Mutations in a nanobody designed against a HicA family toxin

The target is a type II toxin-antitoxin system HicA family toxin from Bacteroidota, possibly one domain of it: MAAFKPIKTKCFIAFLKYKKCVEKRSKGSHHQYKCPGCWRTITIRPKDKNIPPLHVMTNLKSMGVSMADFKAWADKNC

The starting nanobody, numbered sequentially rather than by an antibody scheme, is: QVQLVESGGGLVQVGGSLRLSCVVSGSVSELIMMGWYRQAPGKRREMVADILTPSYPDYAGSVKGRFTISRDNAKKTSYLQMNNVKPEDTGVYYCRLIDEGTYWGQGTQVTVSS

Modelled complex:
């Protein structure tokens, strides 16, 4: 699969908010987000500086969002 | 129309403190992320600090431990508390907002003198 630059956790959380995802009640170090049209919740560890690229890919797939759209947004906003 | 207005800039002595404020006016959706960038003469604008939620700030290595960013969502305001300032901190400080788009303030000058 394609190689990615490290993706900052804060950047991906900002993207979730941009896509109108809502944080569900969370316990411990894991925060869950419910995204419009997404068949499962998205789980994030806010304390991790970076999110693994493969995790970003699977999350975007669940959200119905292309990697290209995410990268375009991230280039402007991160 | 969204506007960002910085205030609190000025002259500060080495080792001193200064507090910058940025007030957001106009129609905003969520105030997704607020931040501060700075630019010294002849240099690129660089990130200083940003804050996603009140408990989720992030800092450039050069200011970590000396600067503190905070935000007040009710007032649509972000703050940058600058402590133990150094000559290298001199520059124009710009606030930044990520919401439906990216917005920048006009900048406020901070000058660190001995």

All structures and binding effects described here are predicted by computation, and none has been measured.

1. The first variant is T102S in the binder's CDR3, where Thr102 hydrogen-bonds to the target's Asn77. Predicted affinity is lower, so the starting design remains the incumbent, the best design so far. Serine only grazes the target's Lys76 and Asn77, and the binder's Tyr56 loses its contacts with the target's Ile13 and Pro46. Threonine's methyl group may help hold the hydroxyl in a bonding orientation.

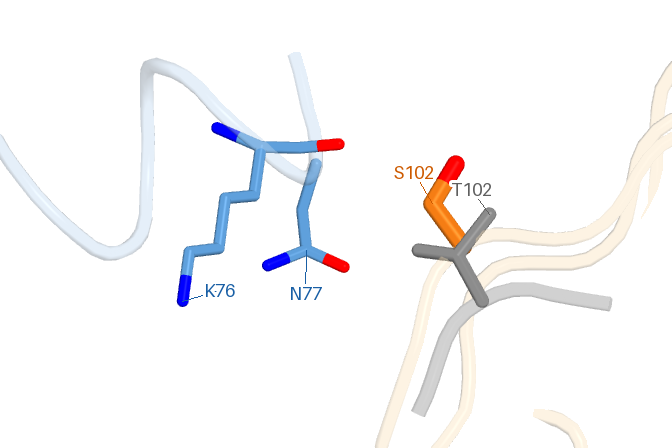
The T102S site near the target's Lys76 and Asn77, with the old side chain gray, the new one orange and target residues blue. The close-ups each come from a single predicted structure, whose polar contacts are dashed; the text goes by what most predictions agree on, which may be fewer bonds.

2. I98L alters a CDR3 residue that rests against the target's Asn77. The mutation is computed to be favorable, and this variant becomes the incumbent. Leu98 keeps that contact and also reaches Trp73 in the same target helix. Leucine branches farther from the backbone than isoleucine, which probably brings its tip to the aromatic ring. The gain comes despite the binder's Tyr56 losing some contacts.

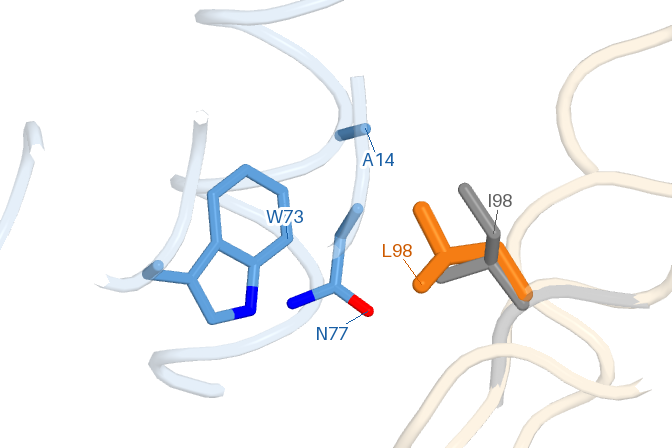
I98L with the target's Ala14, Trp73 and Asn77.

3. E100N removes a CDR3 glutamate that forms a salt bridge with Lys20, in a target loop. The calculation favors it, and it is carried forward. Asn100 merely brushes the target's Tyr18 and Lys20, while the binder's Tyr56 regains its contact with Ile13 and its hydrogen bond to the Pro46 backbone. An exposed salt bridge can be worth little because both charges must shed water, so the recovered contacts may outweigh it.

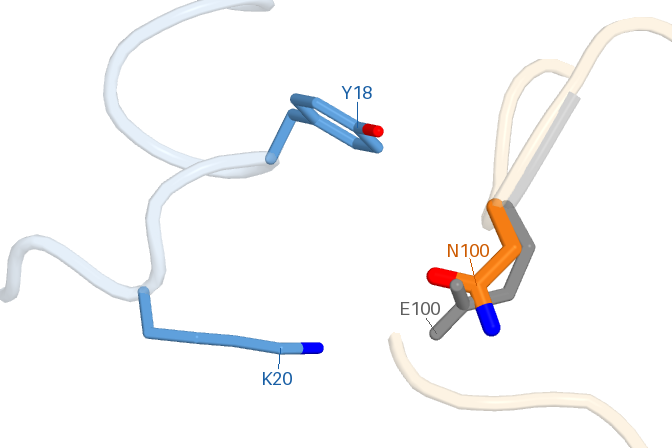
E100N beside the target's Tyr18 and Lys20.

4. In CDR1, I32V shortens a side chain lying against Ala14, Lys17 and Tyr18 on a target helix. Predicted affinity is much lower, and Ile32 stays. Valine touches the same residues, though a backbone hydrogen bond from the binder's Thr102 to Asn77 disappears. The contacts alone hardly explain so large a drop, but with one carbon fewer, valine probably fills this largely nonpolar patch less well.

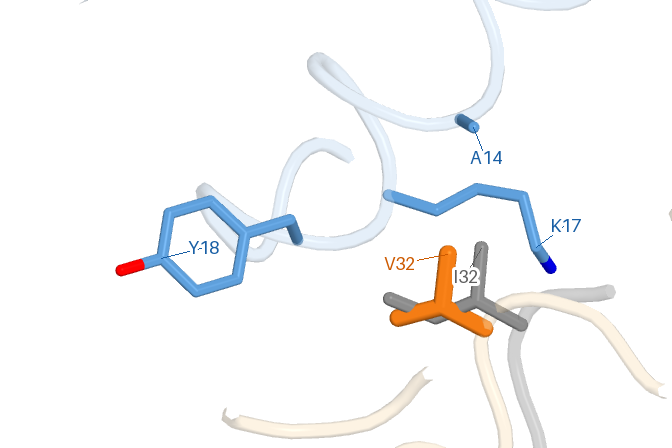
I32V against the target's Ala14, Lys17 and Tyr18.

5. E30D/Y56L changes both CDR1 and CDR2. Glu30 has only glancing contact with the target's Lys17 and Lys20, while Tyr56 lies against Ile13 and Pro46 and hydrogen-bonds to the Pro46 backbone. The pair is predicted to be advantageous, and both mutations enter the incumbent. Asp30 forms a salt bridge with Lys20, and Leu56 settles against Pro46 and Lys47 in a target loop. Either the new charge pair or the new packing could account for the gain. Thr102's backbone bond is lost here too, so it appears dispensable.

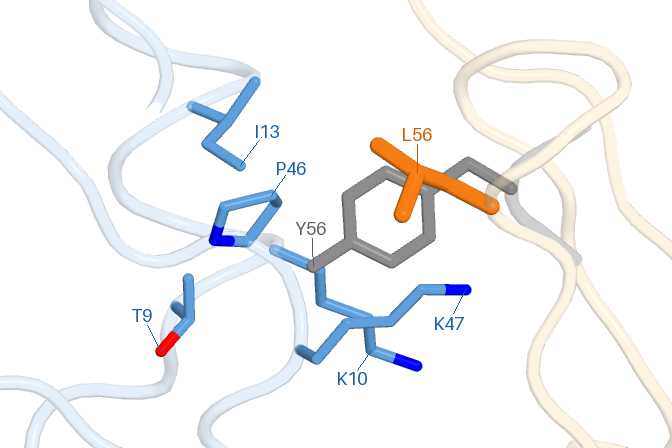
Y56L with the target's Lys10, Ile13, Pro46 and Lys47.

6. Next comes S29L/L52Y. Ser29 in CDR1 just reaches the target's Lys20, whereas Leu52 in CDR2 nestles among Lys10, Ile13, Ala14 and Lys17. The calculation strongly disfavors the combination, and the incumbent stands. No reliable binding arrangement emerges, so there are no new contacts to read. Tyrosine may be too bulky for leucine's place on the helix, but its effect cannot be separated from that of S29L.

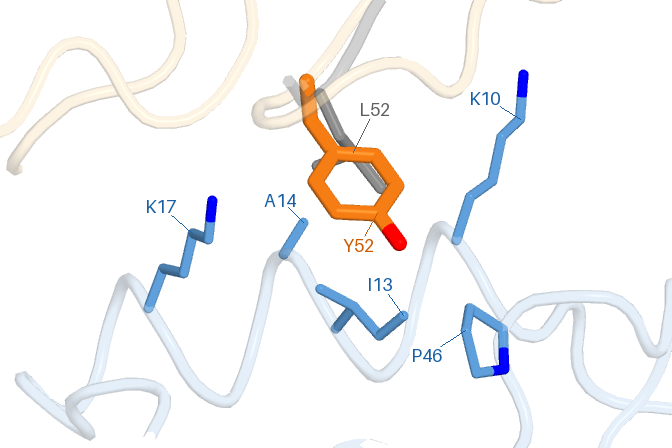
L52Y with the target's Lys10, Ile13, Ala14 and Lys17.

7. D50W replaces a CDR2 aspartate that lies against the target's Lys10 and forms a salt bridge with it. This is predicted to be very damaging and is dropped. Tryptophan still touches Lys10 but cannot pair with its charge, and the binder's Leu56 leaves Lys47. New contacts elsewhere, including a salt bridge from the binder's Asp58 to Lys8, do not compensate. Lys10 seems to need a compact acidic partner here.

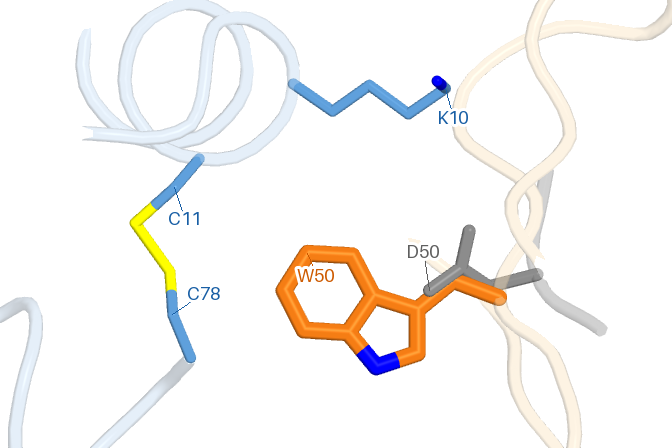
D50W near the target's Lys10, Cys11 and Cys78.

8. L52Y/R96M again changes Leu52, seated on the target helix from Lys10 to Lys17, along with CDR3's Arg96, which hydrogen-bonds to the backbone of Asn77. Predicted affinity is far lower, and neither mutation is kept. The complex cannot be modelled with confidence. Two poor outcomes now share Tyr52, which casts suspicion on it, but methionine cannot reproduce arginine's hydrogen bond and could be responsible too.

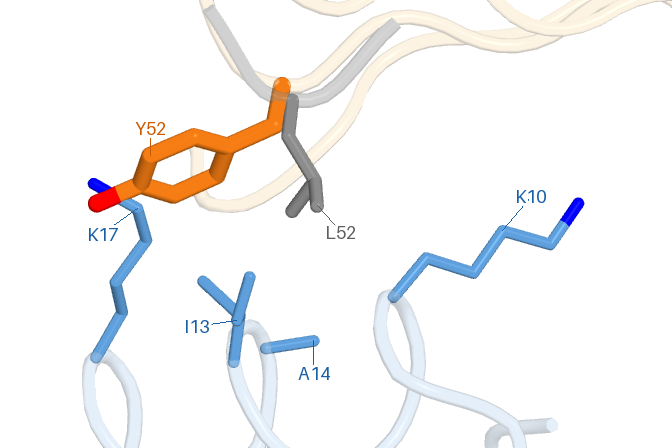
L52Y laid onto the incumbent's pose, with the target's Lys10, Ile13, Ala14 and Lys17.

9. I32Y/T102S combines a change at Ile32, which contacts the target's Ala14, Lys17 and Tyr18, with one at Thr102, which bonds to Asn77. The variant is computed to be highly unfavorable and is set aside. Its placement on the target is too uncertain to interpret. An aromatic ring may overfill the space at position 32, although T102S was already disfavored alone on the starting design and may contribute.

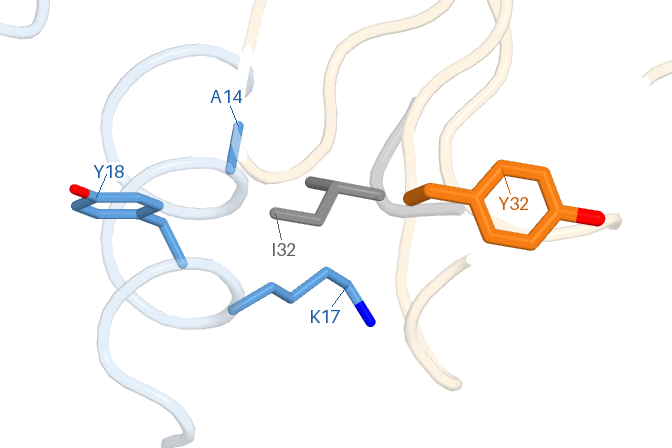
I32Y superimposed on the incumbent's pose, with the target's Ala14, Lys17 and Tyr18.

10. S29Q lengthens the CDR1 serine that sits just within reach of the target's Lys20. It is predicted to be tolerated, with essentially no change, so the incumbent keeps Ser29. Glutamine does form a hydrogen bond to Lys20. Such a bond between flexible side chains probably gains about as much as it costs in lost motion and lost contact with water.

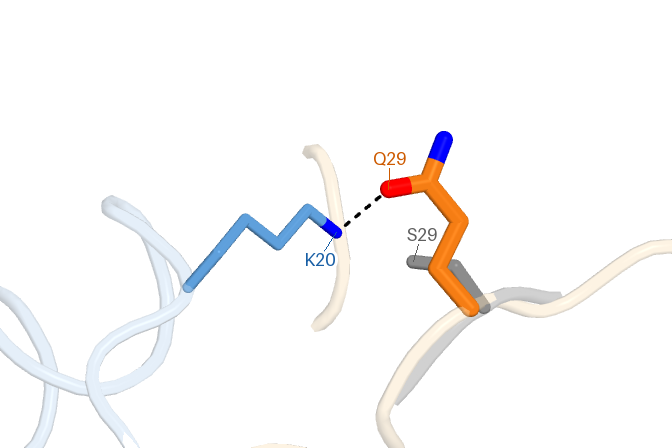
S29Q next to the target's Lys20.

11. L56A trims the CDR2 leucine that leans on the target's Pro46 and Lys47. The calculation disfavors the mutation, and leucine is retained. Alanine makes no persistent contact with the target. Tyrosine and leucine both reach this loop, so position 56 appears to need enough bulk to meet the proline ring. This supports a role for Leu56 without revealing which mutation drove the gain in variant 5.

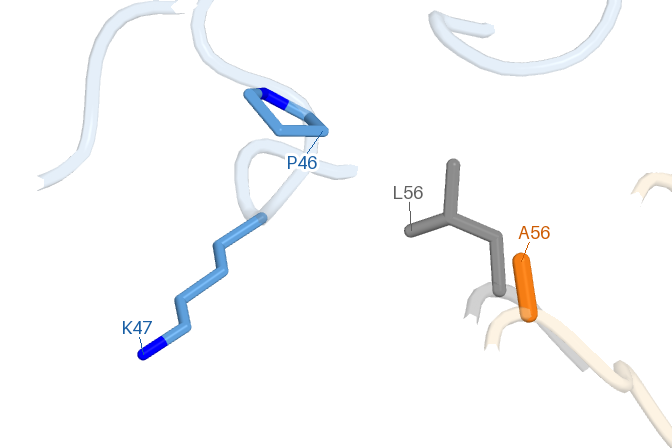
L56A opposite the target's Pro46 and Lys47.

12. R96Y changes, on its own, the arginine that donates a hydrogen bond to the backbone of the target's Asn77. Predicted affinity is much lower, leaving the incumbent in place. Tyr96 finds no lasting partner, and the binder's Asp58 no longer lies as closely against Lys10. Asn77 sits at the end of a helix, where free backbone carbonyls suit a long, positively charged donor. The rigid tyrosine probably cannot take over that role.

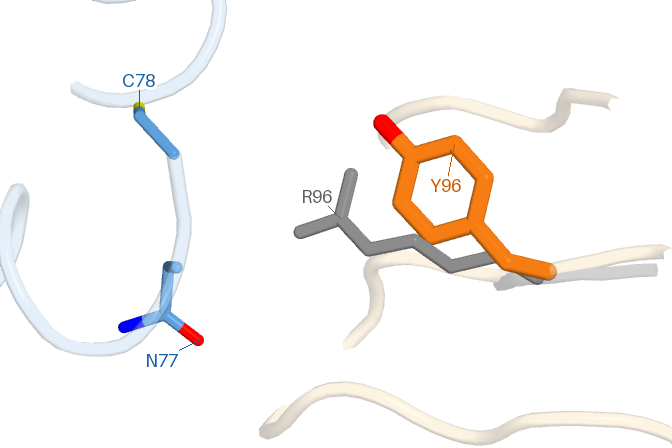
R96Y near the target's Asn77 and Cys78.

13. D99G removes the side chain of a CDR3 aspartate that only skims the target's Tyr18. The computed effect is neutral, and the mutation is not adopted. Gly99 has the same marginal contact. The aspartate evidently contributes little, which suggests that an acidic residue earns nothing from this lysine-rich surface simply by being nearby.

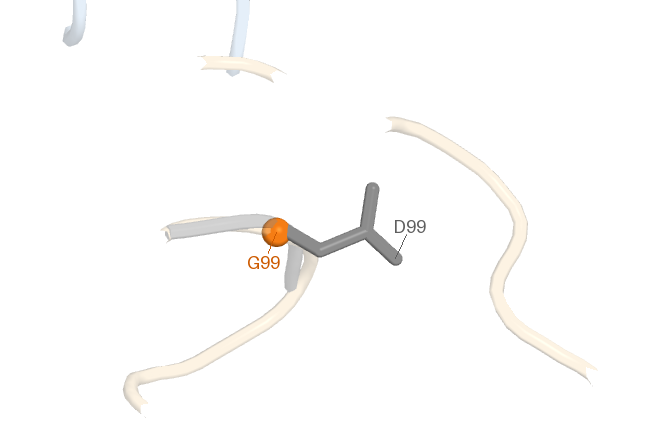
The D99G site, with no target residue close enough to be drawn.

14. R96F places phenylalanine where Arg96 bonds to the backbone of the target's Asn77. It is predicted to be severely damaging, and arginine stays. Phe96 does not engage the target in any consistent way, and no other contact is lost. Both aromatic replacements therefore point to the value of arginine's reach and hydrogen bonding. They also make it plausible that R96M contributed to the result of variant 8.

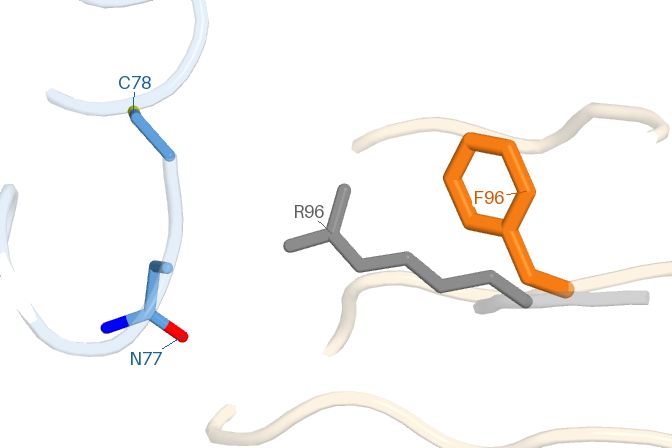
R96F with the target's Asn77 and Cys78.

15. D58Y replaces the other CDR2 aspartate that sits against the target's Lys10 and pairs with its charge. The mutation is computed to be strongly unfavorable and is discarded. No trustworthy model of the complex results, so the reason must be inferred from the incumbent. As at position 50, an acid gives way to a large ring, and lost charge pairing, crowding or both could be at fault.

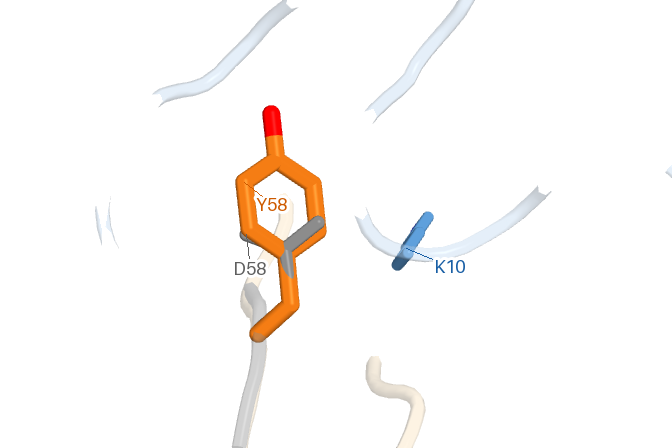
D58Y placed on the incumbent's pose beside the target's Lys10.

16. I32L keeps the size but changes the branching of the residue facing the target's Ala14, Lys17 and Tyr18. Predicted affinity is far lower, so Ile32 is kept. Leucine loses Ala14, and the binder's Leu56, Asp58 and Leu98 lose packing against Lys47, Lys10 and Trp73, respectively. New backbone hydrogen bonds form, but the binder's Arg71 comes close to the like-charged Lys17. The binder seems to shift as a whole. Taken with I32V, this suggests that both isoleucine's volume and its shape matter.

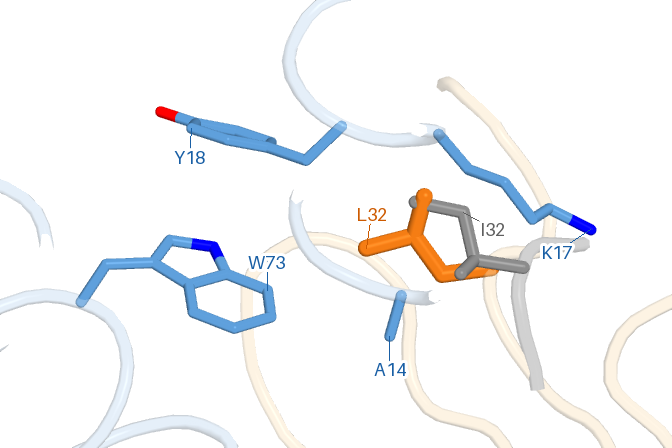
I32L with the target's Ala14, Lys17, Tyr18 and Trp73.

17. D58Y/N100Q alters Asp58, which forms a salt bridge with the target's Lys10, and Asn100, which lightly touches Tyr18. The pair is heavily disfavored by the calculation, and the incumbent is unchanged. Again the binding geometry is unresolved. D58Y alone behaves the same way and is sufficient to explain this, so all we learn of Gln100 is that it does not rescue the loss.

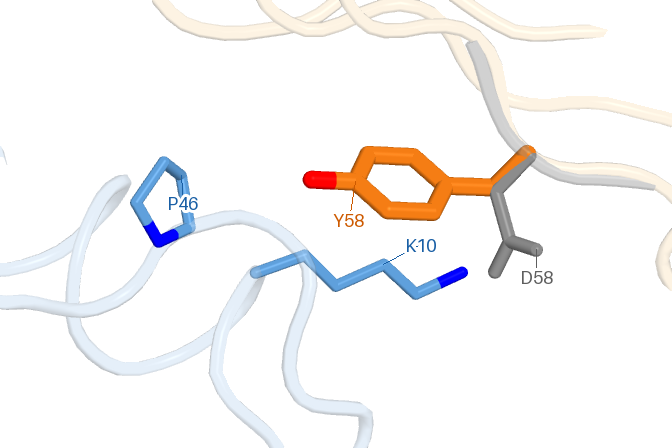
D58Y overlaid on the incumbent's pose, with the target's Lys10 and Pro46.

18. G101P substitutes a CDR3 glycine that has only faint contact with the target's Asn77. Predicted affinity is sharply lower, and glycine remains. Proline makes no stable contact itself. The binder's Asn100 now meets Tyr18 and its Thr53 bonds to Lys17, but Leu56 pulls away from Pro46 and Lys47. Proline restricts the backbone, so it probably reshapes CDR3 and tilts the binder.

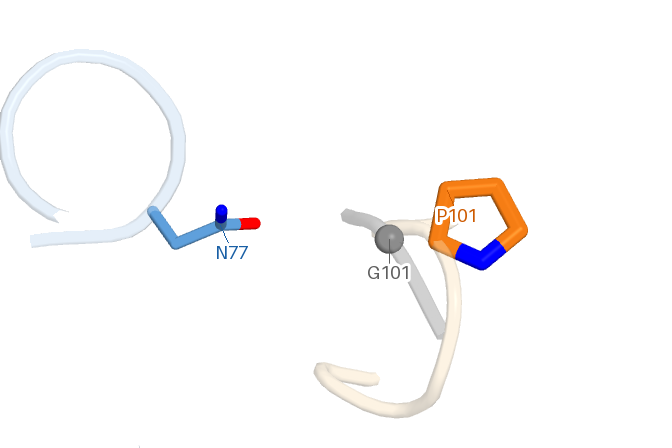
G101P near the target's Asn77.

The best design is variant 5, which carries E30D/Y56L/I98L/E100N. Its predicted affinity is much higher than that of the start, and its interface is modelled with moderate confidence. Its sequence is: QVQLVESGGGLVQVGGSLRLSCVVSGSVSDLIMMGWYRQAPGKRREMVADILTPSLPDYAGSVKGRFTISRDNAKKTSYLQMNNVKPEDTGVYYCRLLDNGTYWGQGTQVTVSS

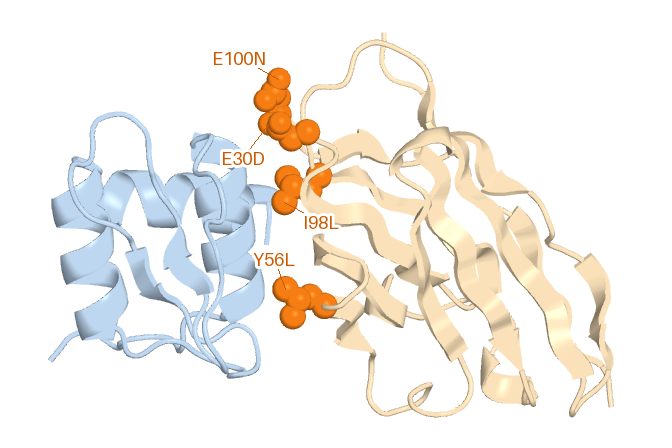
The final complex, with the target pale blue, the binder pale orange and side chains that differ from the start as orange spheres.

Against this target, the predictions favor a binder that offers acidic Asp50 and Asp58 to Lys10 and covers the adjoining helix with closely fitting aliphatic side chains. Position 32 prefers isoleucine, even over valine or leucine. Leu52 lies on the same helix, although it was never changed alone. At the target's C-terminal helix, the calculations favor Arg96 and Thr102 as hydrogen-bond partners for Asn77, with Leu98 reaching Trp73. Position 56 needs more bulk than alanine to meet the Pro46 loop.

The edge near the target's Lys20 looks more forgiving. Asp30 supplies a salt bridge there, though its separate benefit is unknown, while position 100 favors asparagine over glutamate, and Gln29 or Gly99 makes little predicted difference. The predictions argue against aromatic rings at positions 50, 58 and 96, against proline at 101 and, less certainly, against tyrosine at 32 or 52.